User: The target is a bacterial sugar fermentation stimulation protein C-terminal domain-containing protein.

Target sequence: MRELLCRGKNCTLVENGIALFPDAVTARGLKHLVDFQQEIKGGHRAVMFYLIQRMDAEVFSPADMIDSAYSMELRKAVDNGLEILAYDVYLDLNKIYLNRKLPVRL

Starting binder: QKRPEVEIELLMPDNDDDIDVLVIAREDDDGTITVKITVEVDDDDEPPKYSELNLPSDGSVRVVNVYDDDGKLLASVLVVVEEEEEEQQ

Computed backbone of the complex, before any changes:
Amino acid sequence: MRELLCRGKNCTLVENGIALFPDAVTARGLKHLVDFQQEIKGGHRAVMFYLIQRMDAEVFSPADMIDSAYSMELRKAVDNGLEILAYDVYLDLNKIYLNRKLPVRL
Amino acid sequence: QKRPEVEIELLMPDNDDDIDVLVIAREDDDGTITVKITVEVDDDDEPPKYSELNLPSDGSVRVVNVYDDDGKLLASVLVVVEEEEEEQQ
């Protein structure tokens, strides 16, 4: 029985137009990537959804200089079939909504 | 290959990076889609918040909002079920 697993992460760090995740070492985030790879090996579809809570990013990348283990595992997970989505948001008065899909640069 | 496609969009209005949303969608043998949503706050002792819904595979669109105990919106999950019957190769 094939499932879709989708996990959402907030991303607030942007440097030089690049949205970066994580903003600190994340053992829990690393475990999520390892777990998703096991789900993919079991025949399931897995998606990481990065919600970019900024309006000044042009691209999403893992934060190599902050958490190299997370970055390495994300690239490995994508090689194994993980899908990545990144969307930024628009804040209009007291309302937040998805704006546009950002390219992902691994 | 020629089966309903599920697409998920997530919105977490608070930019707290301790919020963790997991959505699991499964197509049952009768074509019904079961969607389970789990929302956790990493630094909170509170148990996860759960939501579940069942959708037909006939082009359904649903929004599921998940709230904490105080009524604050933690996550909004858009579930799109698309019926893809004629996929050309």
């Amino acid at each position: 029985m094939r499932e879709l697993l989708c996990r959402g992460k907030n991303c607030t760090l942007v440097e030089n137009g690049i949205a970066l995740f994580p903003d600190a070492v994340t053992a829990r985030g690393l475990k999520h990537l390892v777990d998703f790879q096991q789900e993919i090996k079991g025949g399931h579809r897995a998606v990481m959804f990065y919600l970019i809570q900024r309006m000044d990013a042009e691209v999403f990348s893992p934060a190599d200089m902050i958490d190299s283990a997370y970055s390495m595992e994300l690239r490995k997970a994508v090689d194994n079939g993980l899908e990545i989505l990144a969307y930024d948001v628009y804040l209009d008065l007291n309302k937040i909504y998805l704006n546009r899909k950002l390219p992902v640069r691994l | 290959q020629k089966r309903p496609e599920v697409e998920i969009e997530l919105l977490m209005p608070d930019n707290d990076d301790d919020i963790d949303v997991l959505v699991i969608a499964r197509e049952d043998d009768d074509g019904t889609i079961t969607v389970k949503i789990t929302v956790e706050v990493d630094d909170d002792d509170e148990p996860p918040k759960y939501s579940e819904l069942n959708l037909p595979s006939d082009g359904s669109v649903r929004v599921v909002n998940v709230y904490d105990d105080d009524g604050k919106l933690l996550a909004s999950v858009l579930v799109v079920v698309e019926e893809e019957e004629e996929e050309q190769q």

All structures and effects here come from computational prediction, with no binding measured.

How does a variant with the binder replacements Asp20Gln and Ile24Asn stack up against the starting design, our reference?

Model: Far behind it in predicted binding, with no reliable placement on the target. In the reference, Asp20 forms salt bridges with the target's Arg7, Lys9 and Arg28, while Ile24 rests against target Glu3 and Leu5. Losing both the negative charge and the hydrophobic side chain plausibly hurts, though their shares are unknown.

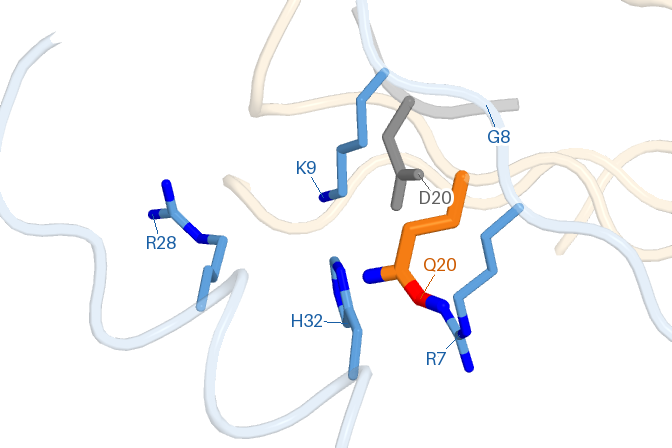
Asp20Gln near target Arg7, Lys9 and Arg28, with the old side chain gray, the new one orange and target residues blue. Each close-up shows one of several predicted models, with close polar atoms joined by dashes; only those that persist from model to model count as bonds in the text.

User: Glu5Asp with Asp29Leu: good idea or bad idea for binding?

Model: Neither, as predicted binding holds steady. Binder position 5 has no lasting target contact with either acid, and position 29 only grazes the target's Met1 before and after. The reference stays.

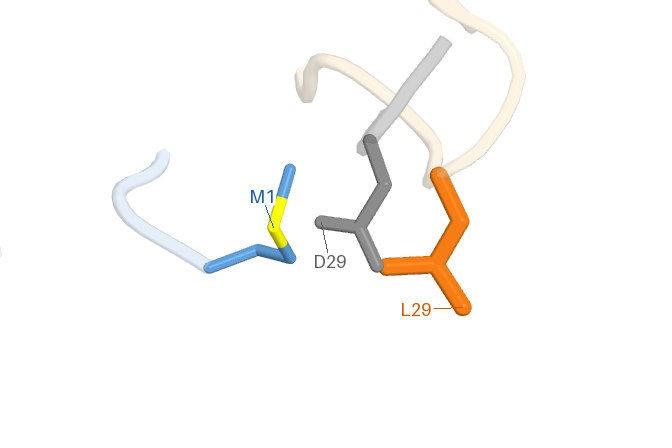
Asp29Leu beside target Met1.

User: Are Asp16Asn, Asp17Ser and Val21Trp expected to increase affinity?

Model: No, a large decrease is expected, and the binding arrangement becomes uncertain. In the reference, loop residue Asp16 hydrogen-bonds to target Asn10 through a backbone group, Asp17 lies near the target's like-charged Asp23, and Val21 pairs its backbone with target Gly8. Tryptophan may crowd that strand pairing, but the loop replacements could also contribute.

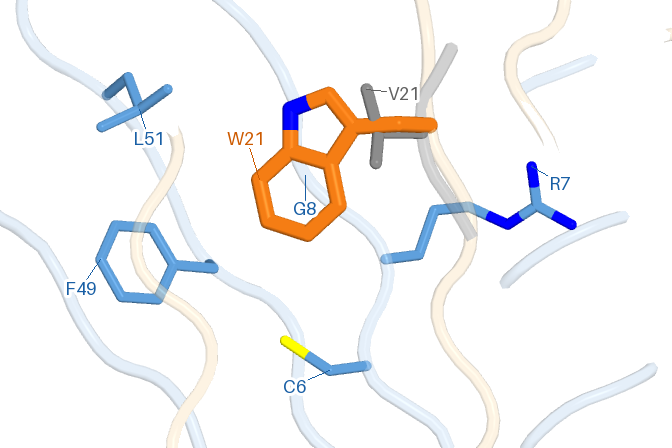
Val21Trp near target Cys6, Gly8, Phe49 and Leu51.

User: Do Asp16Gln, Asp20Ile and Ala25Ser make a better or a worse binder?

Model: A much worse one in the prediction, without a dependable bound structure. Isoleucine cannot supply Asp20's salt bridges, which is a likely cost. The other replacements alter residues that hydrogen-bond to the target, Asp16 to Asn10 and Ala25 backbone to backbone with Leu4, so the cause isn't isolated.

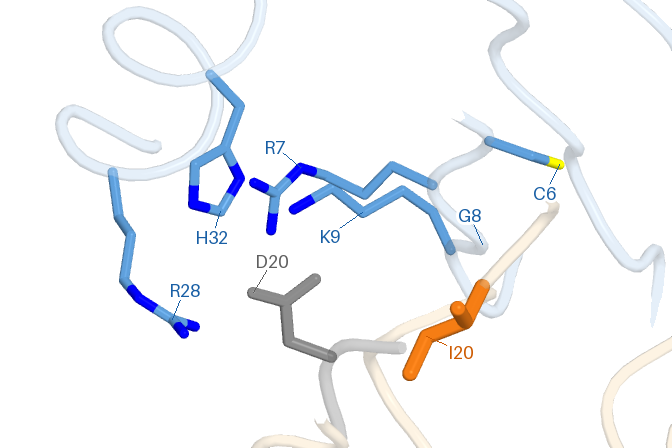
Asp20Ile near target Arg7, Lys9 and Arg28, with the variant laid onto the earlier design's pose.

User: How does Met12Phe with Asn15Pro compare with the reference?

Model: It comes out ahead in predicted binding and becomes the reference. In the binder's loop, Phe12 keeps methionine's contacts with target Gly8, Asn10 and Leu51 and the backbone hydrogen bond to Gln53, while also reaching Lys9. Pro15 gives up target Thr12 but stays against Gln53, and binder Asp17 gains a backbone hydrogen bond to Asn10. The aromatic ring may fill this surface better, and proline may steady the loop.

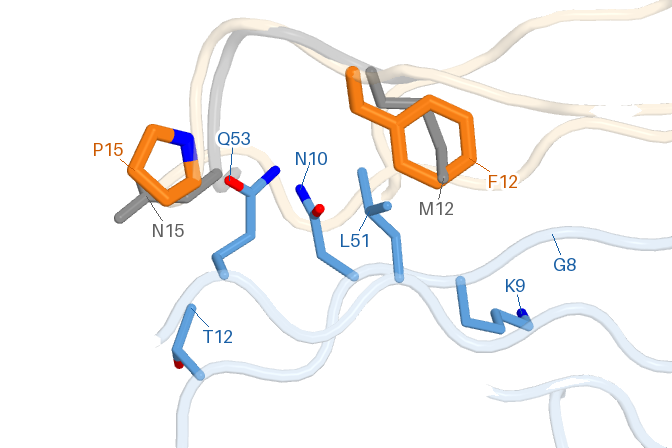
Met12Phe and Asn15Pro among target Lys9, Asn10, Leu51 and Gln53.

User: Is it a good idea to combine Glu7Asp, Ile8Ala and Leu11Ile?

Model: A bad idea, since predicted binding drops. Asp7 keeps the salt bridge that Glu7 makes here with target Arg45. Ile8 sits against target Cys6, whereas alanine merely brushes Cys6 and Phe49. Ile11 retains target Ile96 but trades Leu51 for Leu98. A looser hydrophobic fit along this first binder strand is the likely cause.

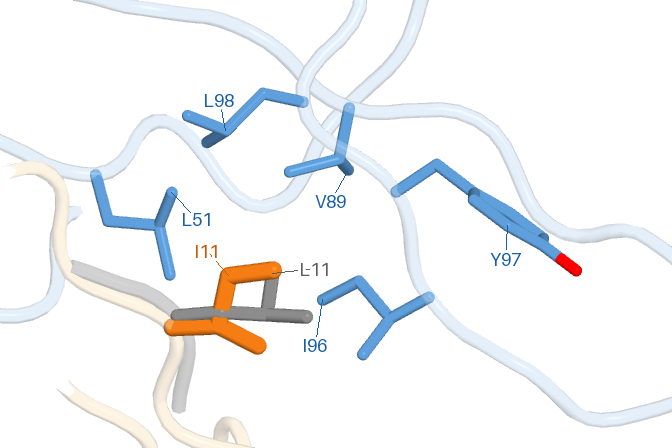
Leu11Ile beside target Leu51, Ile96 and Leu98.

User: Should Glu9Lys with Leu22Trp raise affinity?

Model: No, a decrease is expected. Lys9 adds target Phe49 and Tyr87 to glutamate's contact with Leu98, and Trp22 adds target Leu5 to leucine's contacts with Arg7 and Phe36. The contacts don't explain the loss, but they show that touching more of the target need not help.

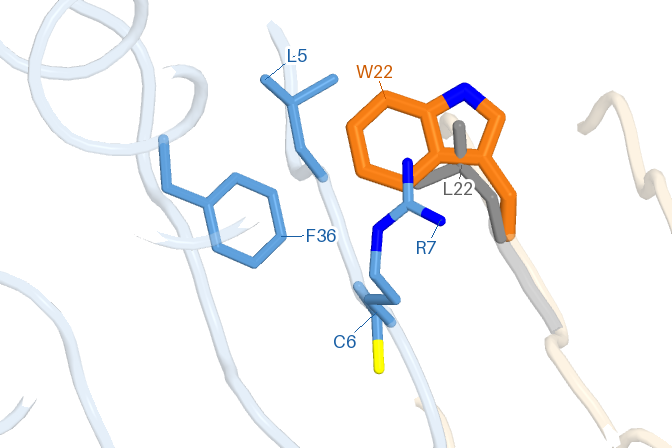
Leu22Trp near target Leu5, Arg7 and Phe36.

User: Is the binder better or worse with Glu9Tyr, Val21Ala and Asp42Glu?

Model: Better, by prediction, and this variant is the new reference. Tyr9 extends from target Leu98 to Phe49 and Tyr87. Lysine reached those too, but an uncharged ring probably suits this aromatic, hydrophobic patch better. Ala21 preserves the backbone pairing with target Gly8. The longer Glu42 keeps aspartate's salt bridge to target Arg28 and adds one to Lys9. Any of these replacements could contribute.

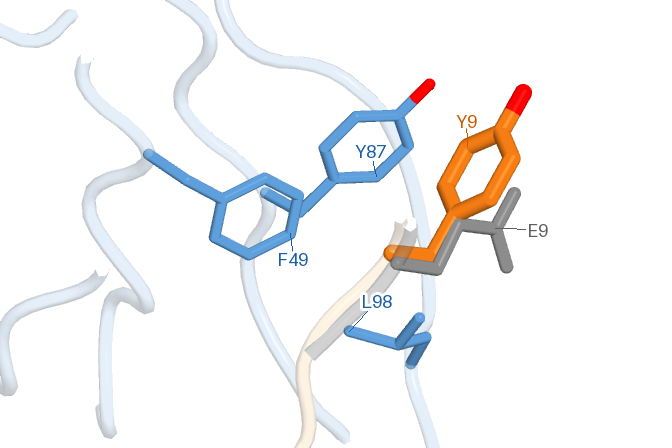
Glu9Tyr beside target Phe49, Tyr87 and Leu98.

User: Where does a variant with Pro15Asn, Ala21Val and Glu42Asp stand against the reference?

Model: Behind it in modelled binding. Asn15 regains target Thr12 and Val21 still pairs with target Gly8, but Asp42 has no lasting contact, and binder Asp17 loses its hydrogen bond to target Asn10. Since Tyr9 and Phe12 remain, restoring these starting residues shows that Pro15, Ala21 and Glu42 help as a group.

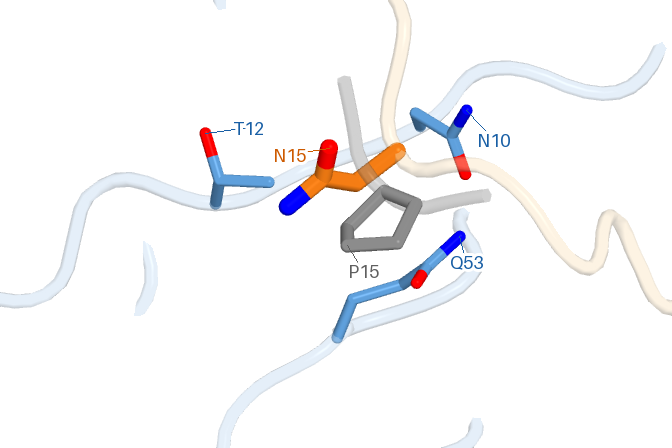
Pro15Asn near target Asn10, Thr12 and Gln53.

User: Ile8Met, Leu10Tyr and Arg26Met: good idea or bad?

Model: Bad: predicted binding falls sharply, and no trustworthy complex emerges. In the reference, Ile8 lies against target Cys6, Leu10 against Phe49, and Arg26 against Met1 and Glu3. Longer or bulkier side chains may not fit along the first strand, and methionine lacks arginine's charge near Glu3.

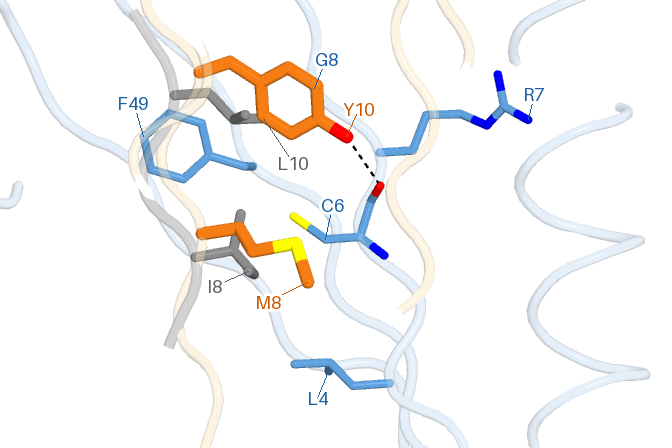
Leu10Tyr and Ile8Met near target Leu4, Cys6 and Phe49.

User: Is higher affinity expected from Leu11Trp, Phe12Ala and Val23Met?

Model: No, a large drop is expected. Trp11 touches target Leu51 and Ile96 but loses Leu98, which leucine reaches in this reference. Ala12 keeps only the backbone hydrogen bond to target Gln53, and binder Asp14 loses its bond to target Asn10. Met23 still pairs with target Cys6 and now leans on it too. Removing phenylalanine's broad contact surface probably outweighs that addition.

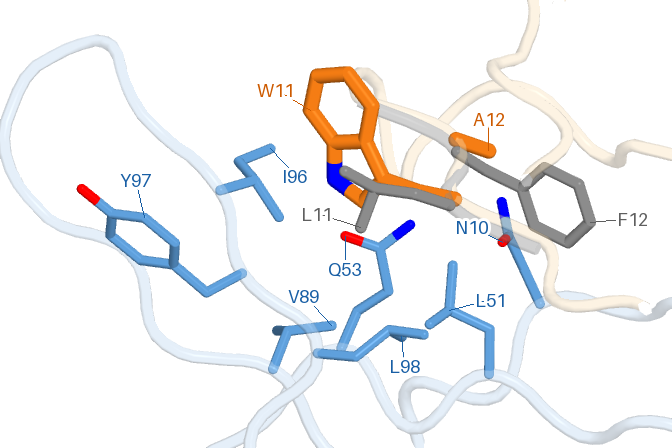
Phe12Ala and Leu11Trp near target Asn10, Leu51, Gln53 and Ile96.

User: Would Leu11Ile, Asp20Glu and Ala21Leu give a better or a worse binder?

Model: A worse one, as modelled. Ile11 again misses target Leu51. Glu20 keeps the salt bridges to target Arg7 and Arg28 but loses Lys9, and Leu21 no longer pairs with target Gly8. Binder Asp14, Asp17 and Ile19 all lose their hold on target Asn10, suggesting that larger side chains push this end of the second strand and its loop away.

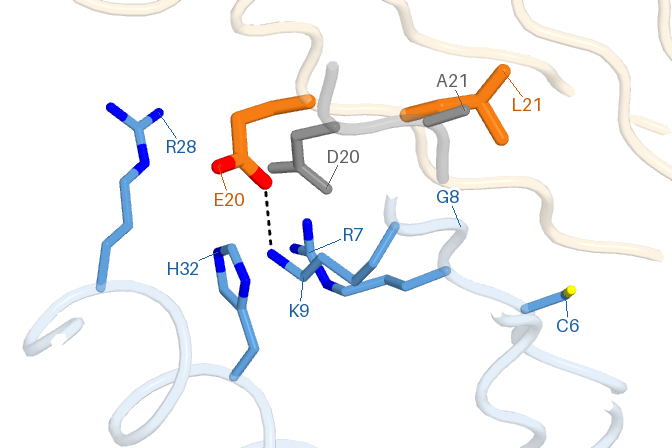
Asp20Glu and Ala21Leu near target Arg7, Gly8, Lys9 and Arg28.

User: How does Ala25Trp with Arg26Tyr measure up?

Model: It trails the reference in predicted binding. Trp25 keeps the backbone pairing with target Leu4 and adds side-chain contact, but binder Val6 loses Leu4, perhaps displaced by the ring. Tyr26 still touches target Met1 and Glu3, though without a positive charge to complement the glutamate.

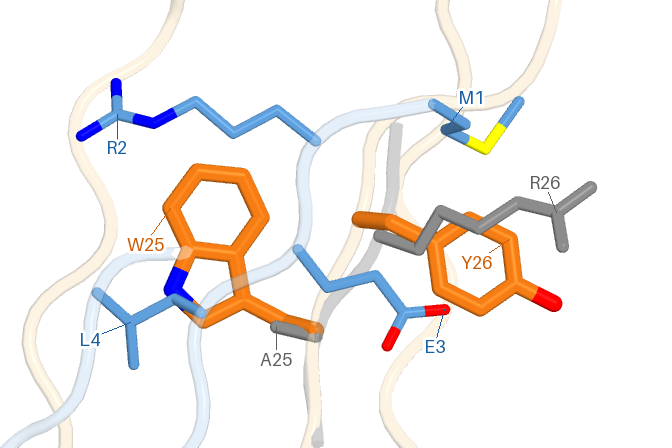
Arg26Tyr and Ala25Trp beside target Met1, Glu3 and Leu4.

User: Are Glu7Asp and Asn54Thr a good idea for binding?

Model: Neither good nor bad, with predicted binding about level, so the reference stays. Glu7 has no persistent contact in this reference, and Asp7 only skims target Arg45. Position 54, on the binder's fourth strand, makes no stable contact either way. This suggests that the earlier loss involving Glu7Asp came from Ile8Ala or Leu11Ile.

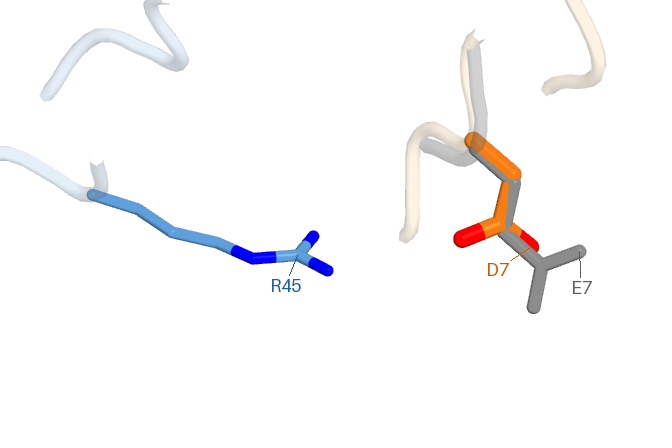
Glu7Asp near target Arg45.

User: Are Leu10Val, Asp17Leu and Ala25Pro predicted to strengthen binding?

Model: No, they are predicted to weaken it greatly. Val10 still meets target Phe49, and Leu17 retains the backbone bond to target Asn10. Pro25 touches target Leu4 but, lacking an amide hydrogen, loses the strand pairing, a likely cause. Binder Val6 also loses Leu4, and Asp20 its salt bridge to target Lys9. New salt bridges from binder Asp18 to target Arg28 and binder Arg26 to target Glu3 don't compensate.

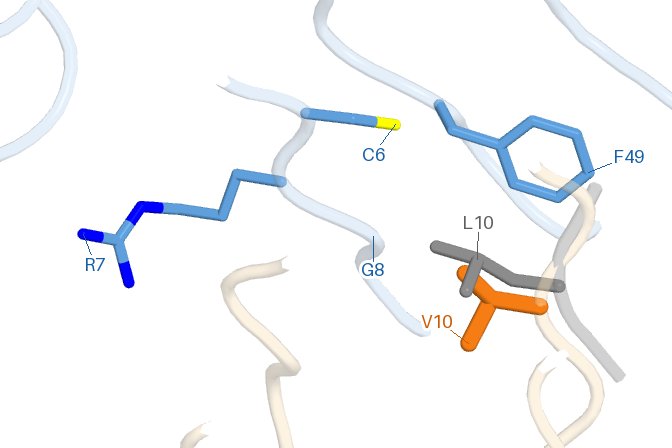
Leu10Val near target Cys6, Gly8 and Phe49.

User: Better or worse binder with Pro15Asn, Ala21Gly and Arg26Asn?

Model: Much worse in the prediction, which finds no convincing way to seat it. The reference has Pro15 against target Gln53, Ala21 paired with Gly8, and Arg26 against Met1 and Glu3. Removing proline and introducing glycine may loosen the loop and strand, while asparagine lacks arginine's reach and charge.

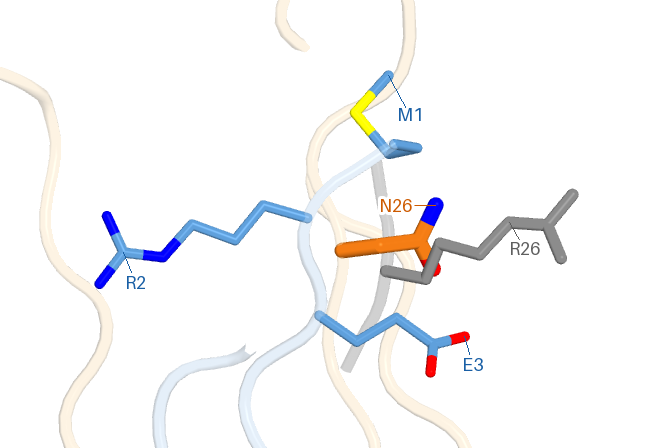
Arg26Asn near target Met1, Arg2 and Glu3.

User: How does a variant with Leu11Tyr, Phe12Leu and Ala21Met fare against the reference?

Model: Far behind in computed binding. Tyr11 loses target Leu98, and Leu12 loses target Gly8 and Leu51. Met21, like leucine before it, drops the backbone pairing with Gly8, again suggesting limited room. Binder Asp17 and Ile19 lose target Asn10, and Asp20 its salt bridge to target Lys9, although binder Leu10 picks up target Cys6.

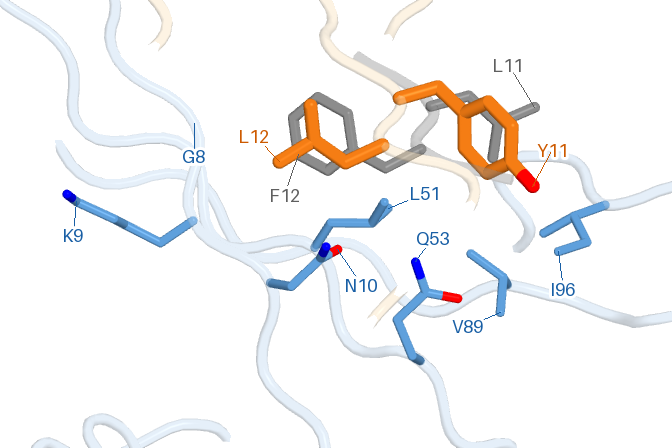
Phe12Leu and Leu11Tyr near target Gly8, Asn10, Leu51 and Ile96.

User: Leu22Ile with Arg26Met: good or bad for binding?

Model: Bad, as predicted affinity falls. Ile22 keeps leucine's contacts with target Arg7 and Phe36, but Met26 retains only target Met1 and loses Glu3. Binder Glu40 also loses its salt bridge to target Arg28. The missing arginine may matter, though isoleucine's different branching could too.

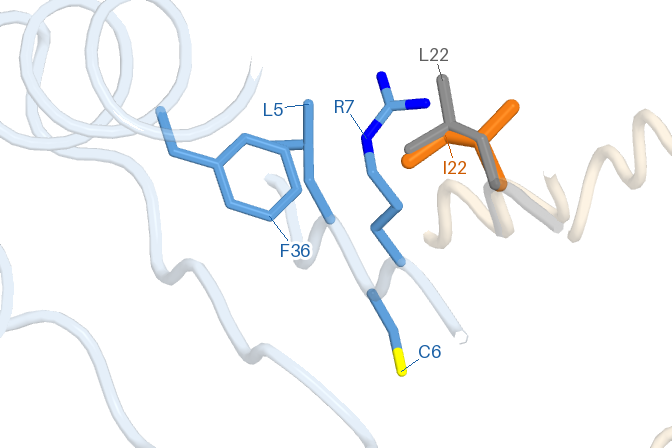
Leu22Ile near target Leu5, Arg7 and Phe36.

User: Which design is best overall, and what does this target want?

Model: The best in predicted binding carries Glu9Tyr, Met12Phe, Asn15Pro, Val21Ala and Asp42Glu. It is modelled with a confident interface and outperforms the start.

Final binder: QKRPEVEIYLLFPDPDDDIDALVIAREDDDGTITVKITVEVEDDDEPPKYSELNLPSDGSVRVVNVYDDDGKLLASVLVVVEEEEEEQQ

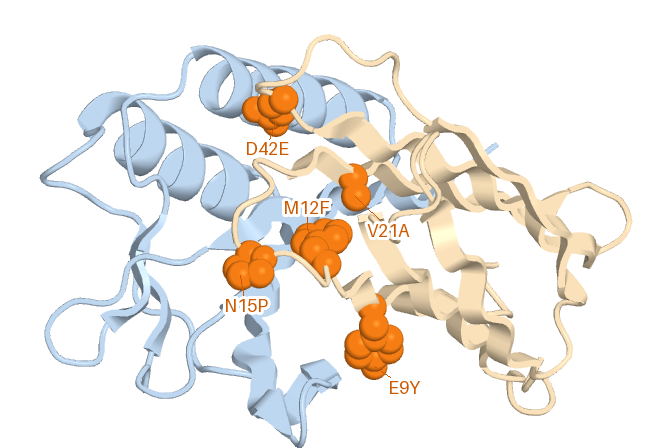
The whole final complex, with the target pale blue, the binder pale orange and side chains that differ from the start as orange spheres.

Because replacements came in groups, preferences at single positions are inferences. The predictions favor intact strand pairing, with binder Ala21, Val23 and Ala25 bonded to the backbones of target Gly8, Cys6 and Leu4. Position 21 seems to suit a small side chain, though not glycine.

They also favor well-fitted hydrophobic groups: binder Ile8 on target Cys6, Leu10 on Phe49, Leu11 on Leu51, Ile96 and Leu98, Leu22 on Arg7 and Phe36, and Ile24 on Glu3 and Leu5. Aromatic rings suit binder position 9, by target Phe49 and Tyr87, and position 12, by target Gly8 and Leu51, with Pro15 in the same loop as Phe12.

The target's Arg7, Lys9 and Arg28 appear to want acidic partners, supplied by binder Asp20, Glu40 and Glu42, while target Glu3 is matched by binder Arg26.

The predictions argue against replacing Asp20 or Arg26, shrinking Ile8 or Phe12, putting bulky residues at binder positions 11, 21 or 25, and interrupting the paired strand with proline.